The surface that the binder covered on this target, a phage tail protein from Gammaproteobacteria, was made of β-strands and their adjoining loops, mixing hydrophobic side chains with small polar ones.

Target sequence, possibly one domain of the protein: MTISIPLAQALLQQVKGALDGGFIYIYAGPVPATADTALDMAGAHTQVAKLEVAGQGLTFAAPVGNVLPKNPSEDWQGLIAFDGANAAASNLSPSFYRFCAAGDDGRGATTGIRLQGTAGGPASNAAVLFSSDTVVANGTNSTGISIFNVVADQAS

Starting design, a 64-residue minibinder: DDEDEEERALARYLGISEAESERDIVIDPVGADAYQGGTPEERAEARRRFRRYVELLDRRRAAQ

In silico complex, binder last:
């Protein structure tokens, strides 16, 4: 099944409206089965980074065709800092991300709006690739993302 | 030099800004489940180019 461009843009405007002002959180630990699943921050999961625009939430640009792109004027970045399980580790391997609406830190079982995808090193098949298999939180290391697209389904 | 030019060309293809290329860790959402862009072949090509970009980035950092 495919959708028309006007329908795709209507759907993407809803995604933009729900997620604008939110944040991307990067995690290590077992990939949750769904974006709604609560994390185990005491035993299994660690937040590795929070991406933001100089302390402010992330926004999308207006949809183009069937694509909702990251706002190209924004620099989505964050300090690598471990919080949760294994926060004292020397290094960790990111395994997934959550894009969460404002007010949601991505950790609880949710009634809110989220996106979730896998993360991994440069040779992995993850949805989001890091330039290293592991990350180190030394007080100065940072990370960032230049492209992030939400695509309304026109394939398969 | 030629590797510097290749690194910049890969960054442009991958959409990695100059500011992002100076970070310790670069993230690229070439196959994110959050979007259904590109064919499998296009996604595989993007992953291959990201791996090459990481090789060049590592060489540049080792030479500093």
């Amino acid at each position: 099944m495919t959708i028309s461009i006007p329908l795709a843009q209507a759907l993407l405007q809803q995604v933009k409206g729900a997620l604008d002002g939110g944040f991307i959180y990067i995690y290590a630990g077992p990939v949750p089965a769904t974006a709604d699943t609560a994390l185990d921050m005491a035993g299994a999961h660690t937040q590795v980074a929070k991406l933001e625009v100089a302390g402010q939430g992330l926004t999308f640009a207006a949809p183009v065709g069937n694509v909702l792109p990251k706002n190209p004027s924004e620099d989505w970045q964050g300090l690598i800092a471990f919080d949760g399980a294994n926060a004292a580790a020397s290094n960790l391997s990111p395994s997934f991300y959550r894009f969460c609406a404002a007010g949601d830190d991505g950790r609880g079982a949710t009634t809110g709006i989220r996106l979730q995808g896998t993360a991994g090193g440069p040779a992995s098949n993850a949805a989001v690739l890091f330039s290293s298999d592991t990350v180190v939180a030394n007080g100065t290391n940072s990370t960032g993302i230049s492209i992030f697209n939400v695509v309304a389904d026109q394939a398969s | 030099d030629d590797e510097d030019e290749e690194e910049r060309a890969l960054a442009r293809y991958l959409g990695i800004s100059e500011a992002e290329s100076e970070r310790d860790i670069v993230i690229d959402p070439v196959g994110a489940d959050a979007y259904q862009g590109g064919t499998p072949e296009e996604r595989a090509e993007a992953r291959r180019r990201f791996r090459r970009y990481v090789e060049l980035l590592d060489r540049r950092r080792a030479a500093q």

Every structure here, and every gain, loss or tie, came from computation rather than measurement. Each candidate was built on the best design so far, the baseline, and compared with it. Replacements always refer to the binder.

With I27V, which removed a methyl group in the binder's strand, affinity was predicted to stay put. Neither this candidate nor the starting design could be placed reliably on the target, so there were no trustworthy contacts to compare. The start remained the baseline.

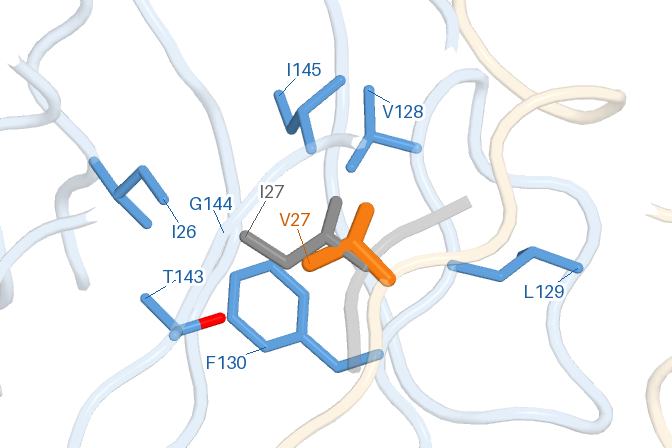
I27V near target V128, F130 and I145, with the old side chain gray, the new one orange and target residues blue. In every panel, a dashed line is a polar contact in that particular model; a bond that most other predictions lack is treated as absent in the text.

I16Y left predicted affinity diminished. It put a larger, aromatic side chain in a binder loop, but with the pose still uncertain, the cause was unknown.

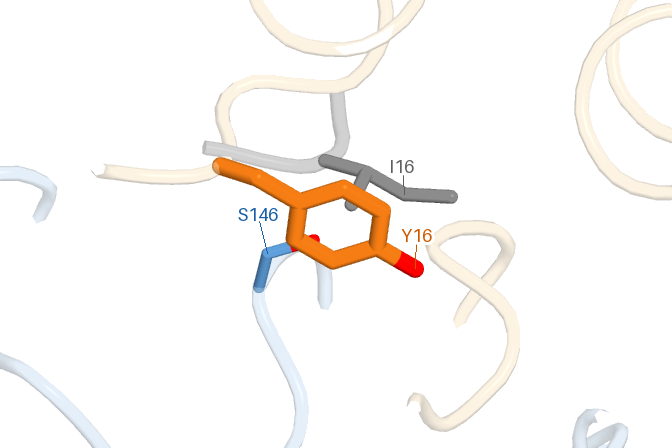
I16Y beside target S146.

Together, I25V and R47E pushed modelled binding downward. One shortened a strand side chain and the other reversed a charge in the third helix; neither could be singled out.

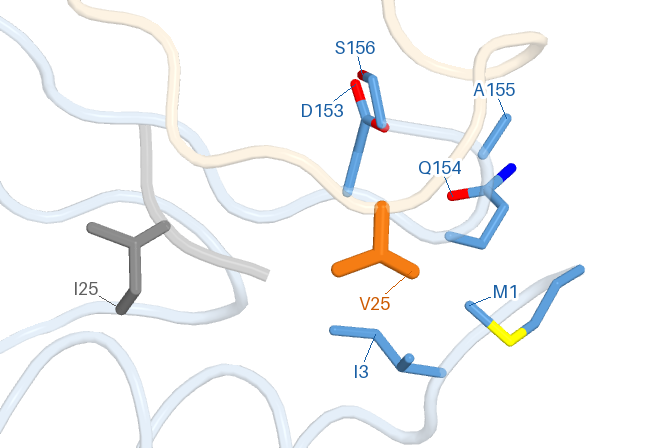
I25V near target M1, I3 and Q154, with the old binder laid onto the new pose.

The F50H candidate was classed as reducing predicted affinity. A hydrophobic ring in the third helix became smaller and more polar, and no dependable binding geometry emerged.

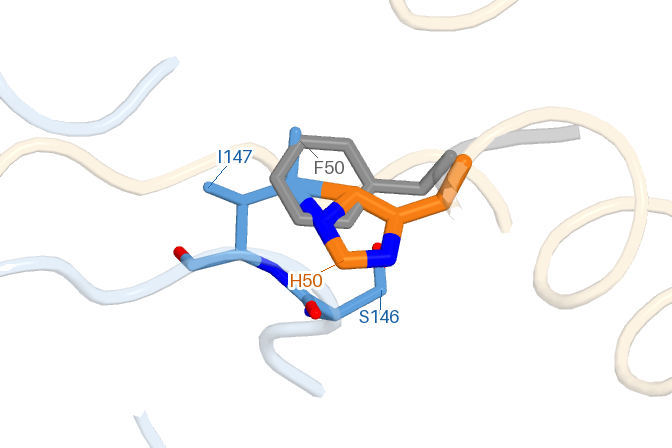
F50H near target S146 and I147, with the old binder superimposed on the new pose.

With F50M, affinity was also expected to decrease. Methionine preserved hydrophobic character, hinting that the ring's shape mattered, although no reliable contacts could support this.

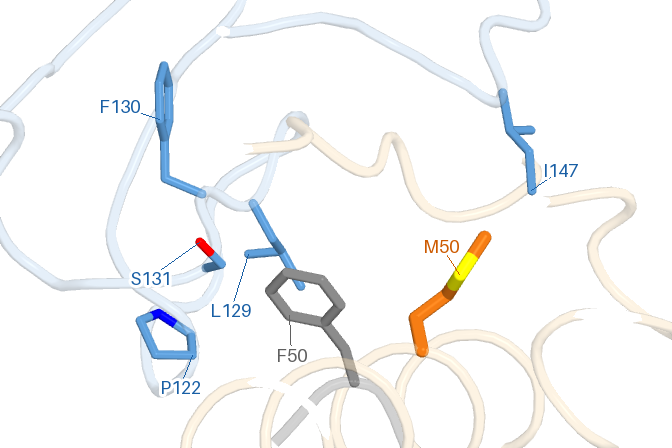
F50M with target P122, L129, F130 and S131.

Under L14I and P29E, computed affinity fell below the baseline. The pair moved a branch point in the first helix and exchanged the strand's rigid proline for an acid. The placement stayed unresolved.

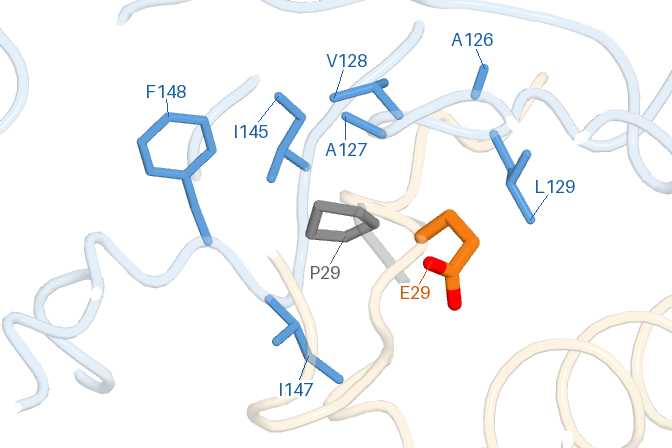
P29E near target V128, I145, I147 and F148.

R51E, a charge reversal in the third helix, sent predicted binding down. No trustworthy pose was available to explain why.

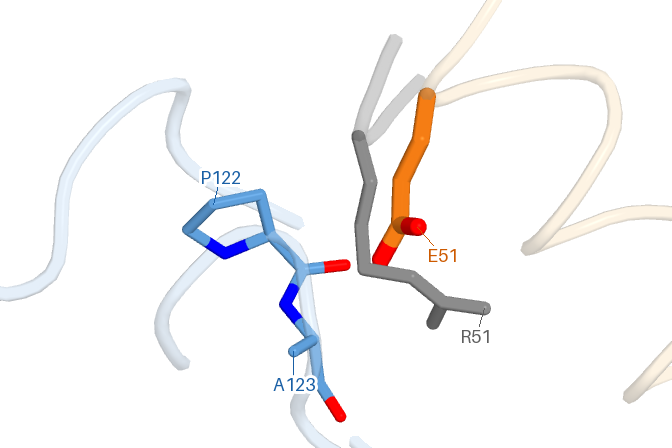
R51E beside target P122 and A123.

L57Y counted as affinity-reducing in the predictions. This bulkier side chain, later in the same helix, again left the binder's position unclear.

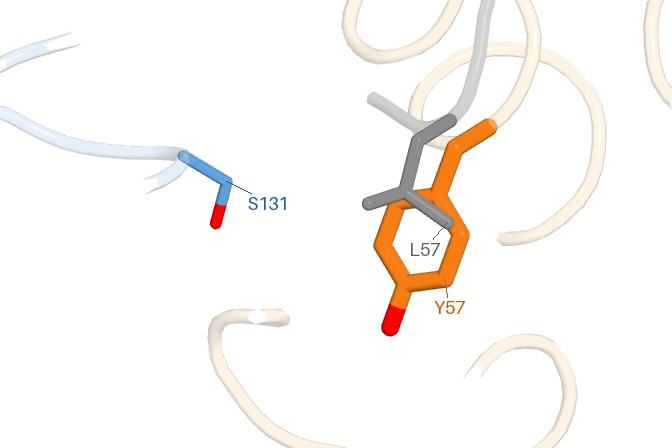
L57Y beside target S131.

When I16Y was paired with D33S, which removed a loop charge, affinity was expected to drop. The pose remained uncertain, and since I16Y had already lost alone, little could be said about the serine.

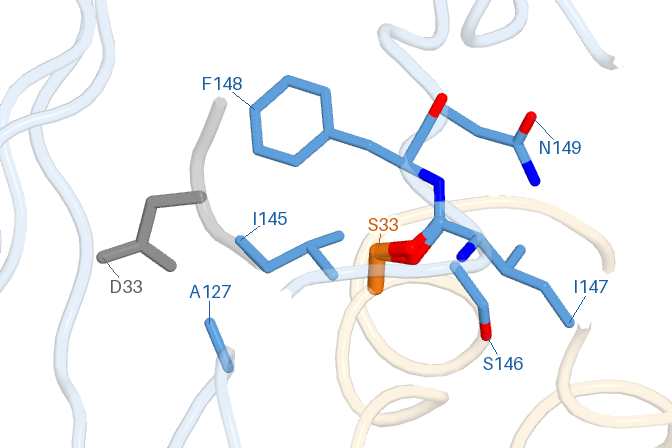
D33S near target A127, I147 and F148, with the old binder overlaid on the new pose.

E20I left modelled affinity below the baseline. Exchanging an acid in the second helix for a hydrophobic side chain produced no convincing interface, and the starting design was kept.

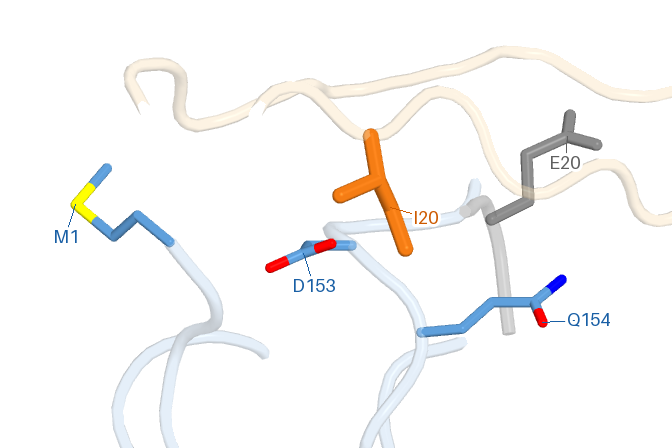
E20I near target M1, D153 and Q154, with the old binder laid onto the new pose.

D28N and Y35G pushed predicted binding sharply upward, and the binder now had a credible pose. N28, in its strand, made a backbone-to-backbone hydrogen bond with target L129, while G35, in the following loop, made one with target V151.

Because these bonds used the main chain, any side-chain effect was presumably indirect. Asparagine has roughly aspartate's shape without a charge that is costly to bury, and glycine permits close approaches and backbone angles that tyrosine does not. Either or both could have helped. The pair was carried forward as the new baseline.

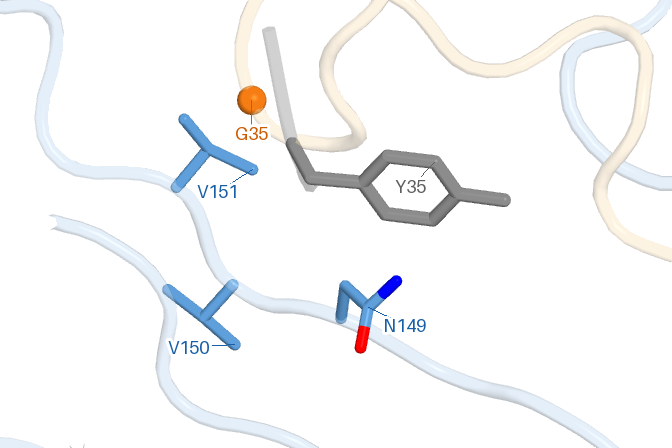
Y35G with target N149, V150 and V151.

E20Q was classed as enhancing predicted affinity. The glutamate had hydrogen-bonded to target S146, including its backbone, but sat close to the like charge of target D75. Glutamine still rested against S146 and hydrogen-bonded instead to the backbone of target I145. Elsewhere, binder V30 gained a backbone bond with target A127.

Relief of repulsion, with hydrogen bonding preserved, was a plausible explanation. Isoleucine had also removed this charge but could offer no side-chain hydrogen bond, though it was tried on a design without a reliable pose. Q20 joined the baseline.

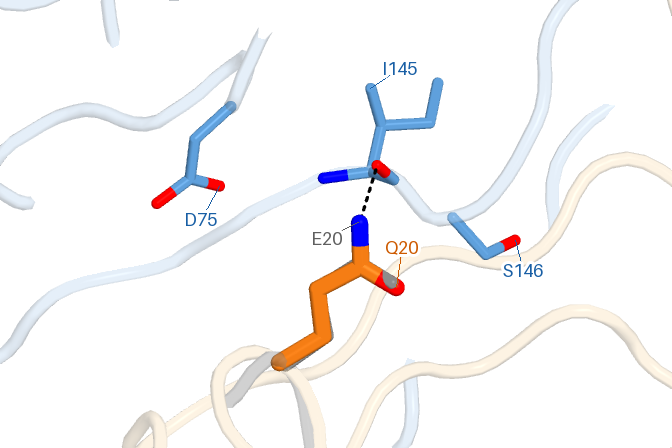
E20Q with target D75, I145 and S146.

With F50V, affinity was expected to decrease steeply. The phenylalanine had lain against target P122, L129, F130 and S131; with valine, the binder could no longer be placed with confidence. Valine was probably too short to span this patch and is also less suited to a helix. Together with the histidine and methionine results, this suggested a need for a large, nonpolar ring.

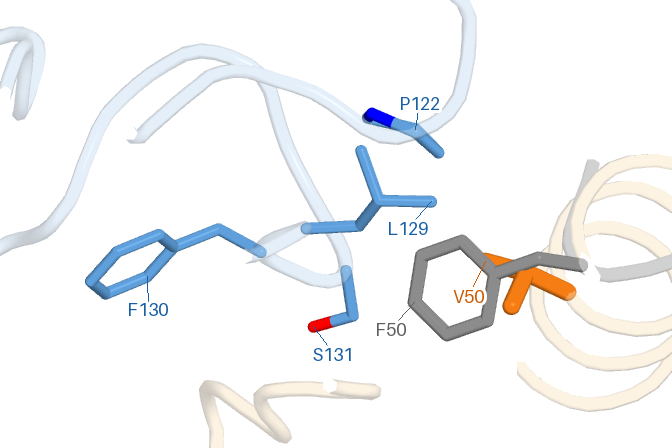
F50V with target P122, L129, F130 and S131.

I25Y raised computed affinity above the baseline. The isoleucine had nestled against target I80, F130, V135 and T143. Tyrosine kept I80 and V135, traded the other two packing partners for S132 and N141, and added hydrogen bonds to N141 and the backbone of V136. The binder's main-chain bonds to target S142, T143 and G144 survived.

Tyrosine seemed to suit this mixed site because its ring could cover hydrophobic residues while its hydroxyl reached polar partners. It was carried forward.

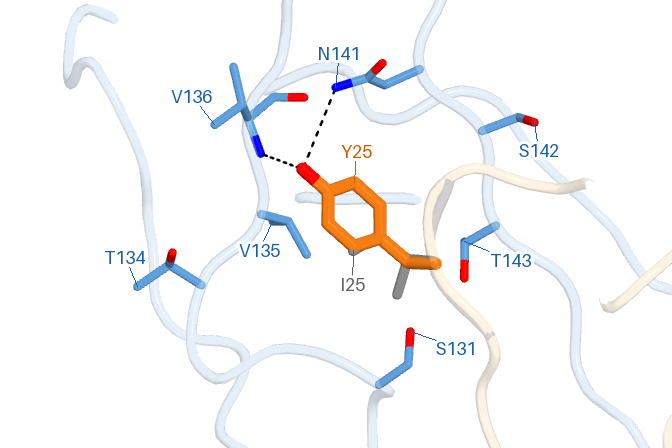
I25Y with target V135, V136, N141 and T143.

D33E and V54I moved predicted binding downward, each lengthening a side chain by one carbon. In the loop, D33 had grazed target Q116, T118 and A127, whereas E33 brushed only A127. In the third helix, I54 kept valine's contact with target S131 but lost P122. Binder P29 also came away from target F148. The added bulk may have shifted the fit, but the responsible replacement was not isolated.

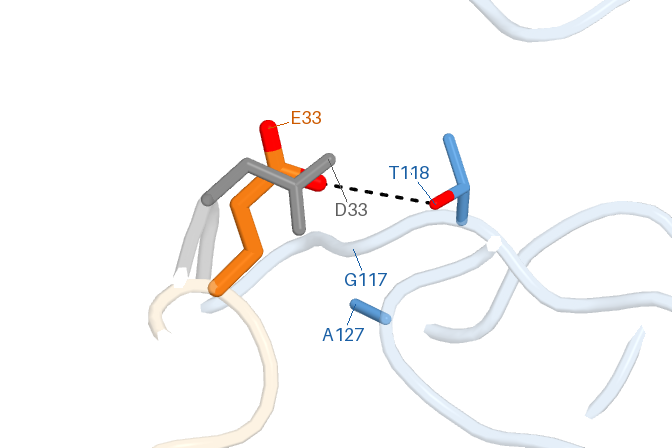
D33E with target G117, T118 and A127.

Y25W was classed as strongly reducing predicted affinity. Tryptophan still met target I80, S132 and V135, but the hydrogen bonds to V136 and N141 disappeared, as did the main-chain bonds to T143 and G144. Even the bond between binder V30 and target A127 was lost. The larger ring, lacking tyrosine's hydroxyl, apparently disturbed the strand pairing.

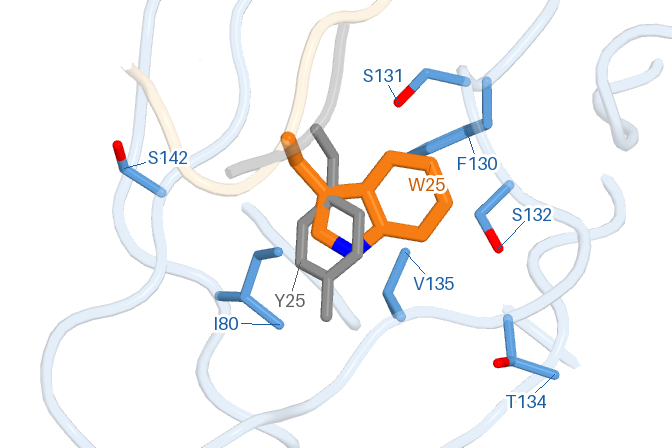
Y25W with target I80, S132, V135 and S142.

With I27Y, affinity was expected to fall a long way. Isoleucine had sat among target V128, F130, T143, G144 and I145, with its backbone bonded to G144 and S146. Tyrosine kept those packing partners and reached target I26, but lost the bonds to S146. An extra contact was probably poor compensation for wedging the strands apart, whereas the smaller valine had looked neutral in the starting design.

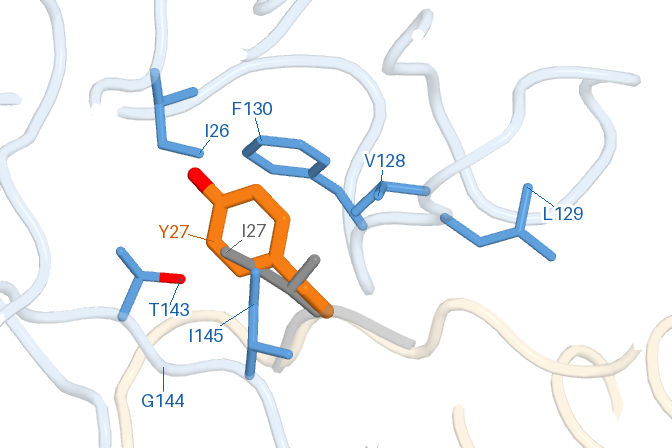
I27Y with target I26, V128, F130 and I145.

R23N and I27F left modelled affinity far below the baseline. In the binder loop, R23 had formed a salt bridge with target D75 and touched Q77 and T143. Asparagine retained only T143 of these, adding contact and a hydrogen bond with S142. F27 reached target I26 and L51 but, like tyrosine, lost the backbone bonds to S146. Binder R47 gained contact with target L129, while binder P29 left target F148. Both the missing salt bridge and crowding by the ring were plausible causes, and their shares could not be separated.

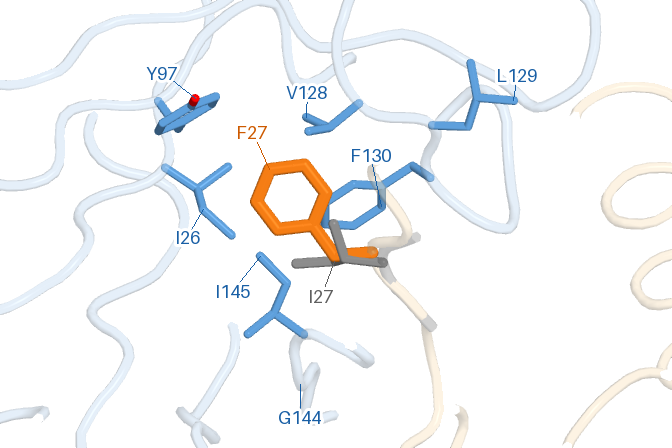
I27F with target I26, V128, F130 and I145.

The best design overall carried E20Q, I25Y, D28N and Y35G. It had a confidently modelled interface and was predicted to bind far better than the start.

Final sequence: DDEDEEERALARYLGISEAQSERDYVINPVGADAGQGGTPEERAEARRRFRRYVELLDRRRAAQ

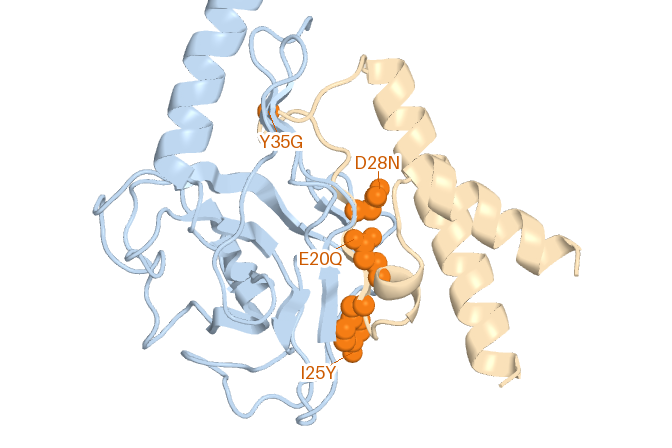
The final complex, with the target pale blue, the binder pale orange and the side chains that differ from the start as orange spheres.

The predictions favored a binder whose strand and flanking loops, from D24 to G31, made backbone hydrogen bonds with two target segments, A127 to S131 and S142 to S146. Along that strand, they favored tyrosine at 25 for both packing and hydrogen bonding, and a compact aliphatic side chain at 27. P29 covered target V128, I145, I147 and F148, and N28 with G35 was favored as a pair.

Near the negative charge of target D75, the preferred design offered a neutral, polar side chain at 20 and a positive one at 23. Its third helix laid F50 across target P122, L129 and F130, with R51 and V54 also meeting P122 and R47 bonding to the backbone of target S124 to A126. The predictions argued against an acid at 20 or 51, tryptophan at 25, aromatic rings at 27 and smaller or more polar side chains at 50. Added bulk was favored only where the backbone pairing stayed intact.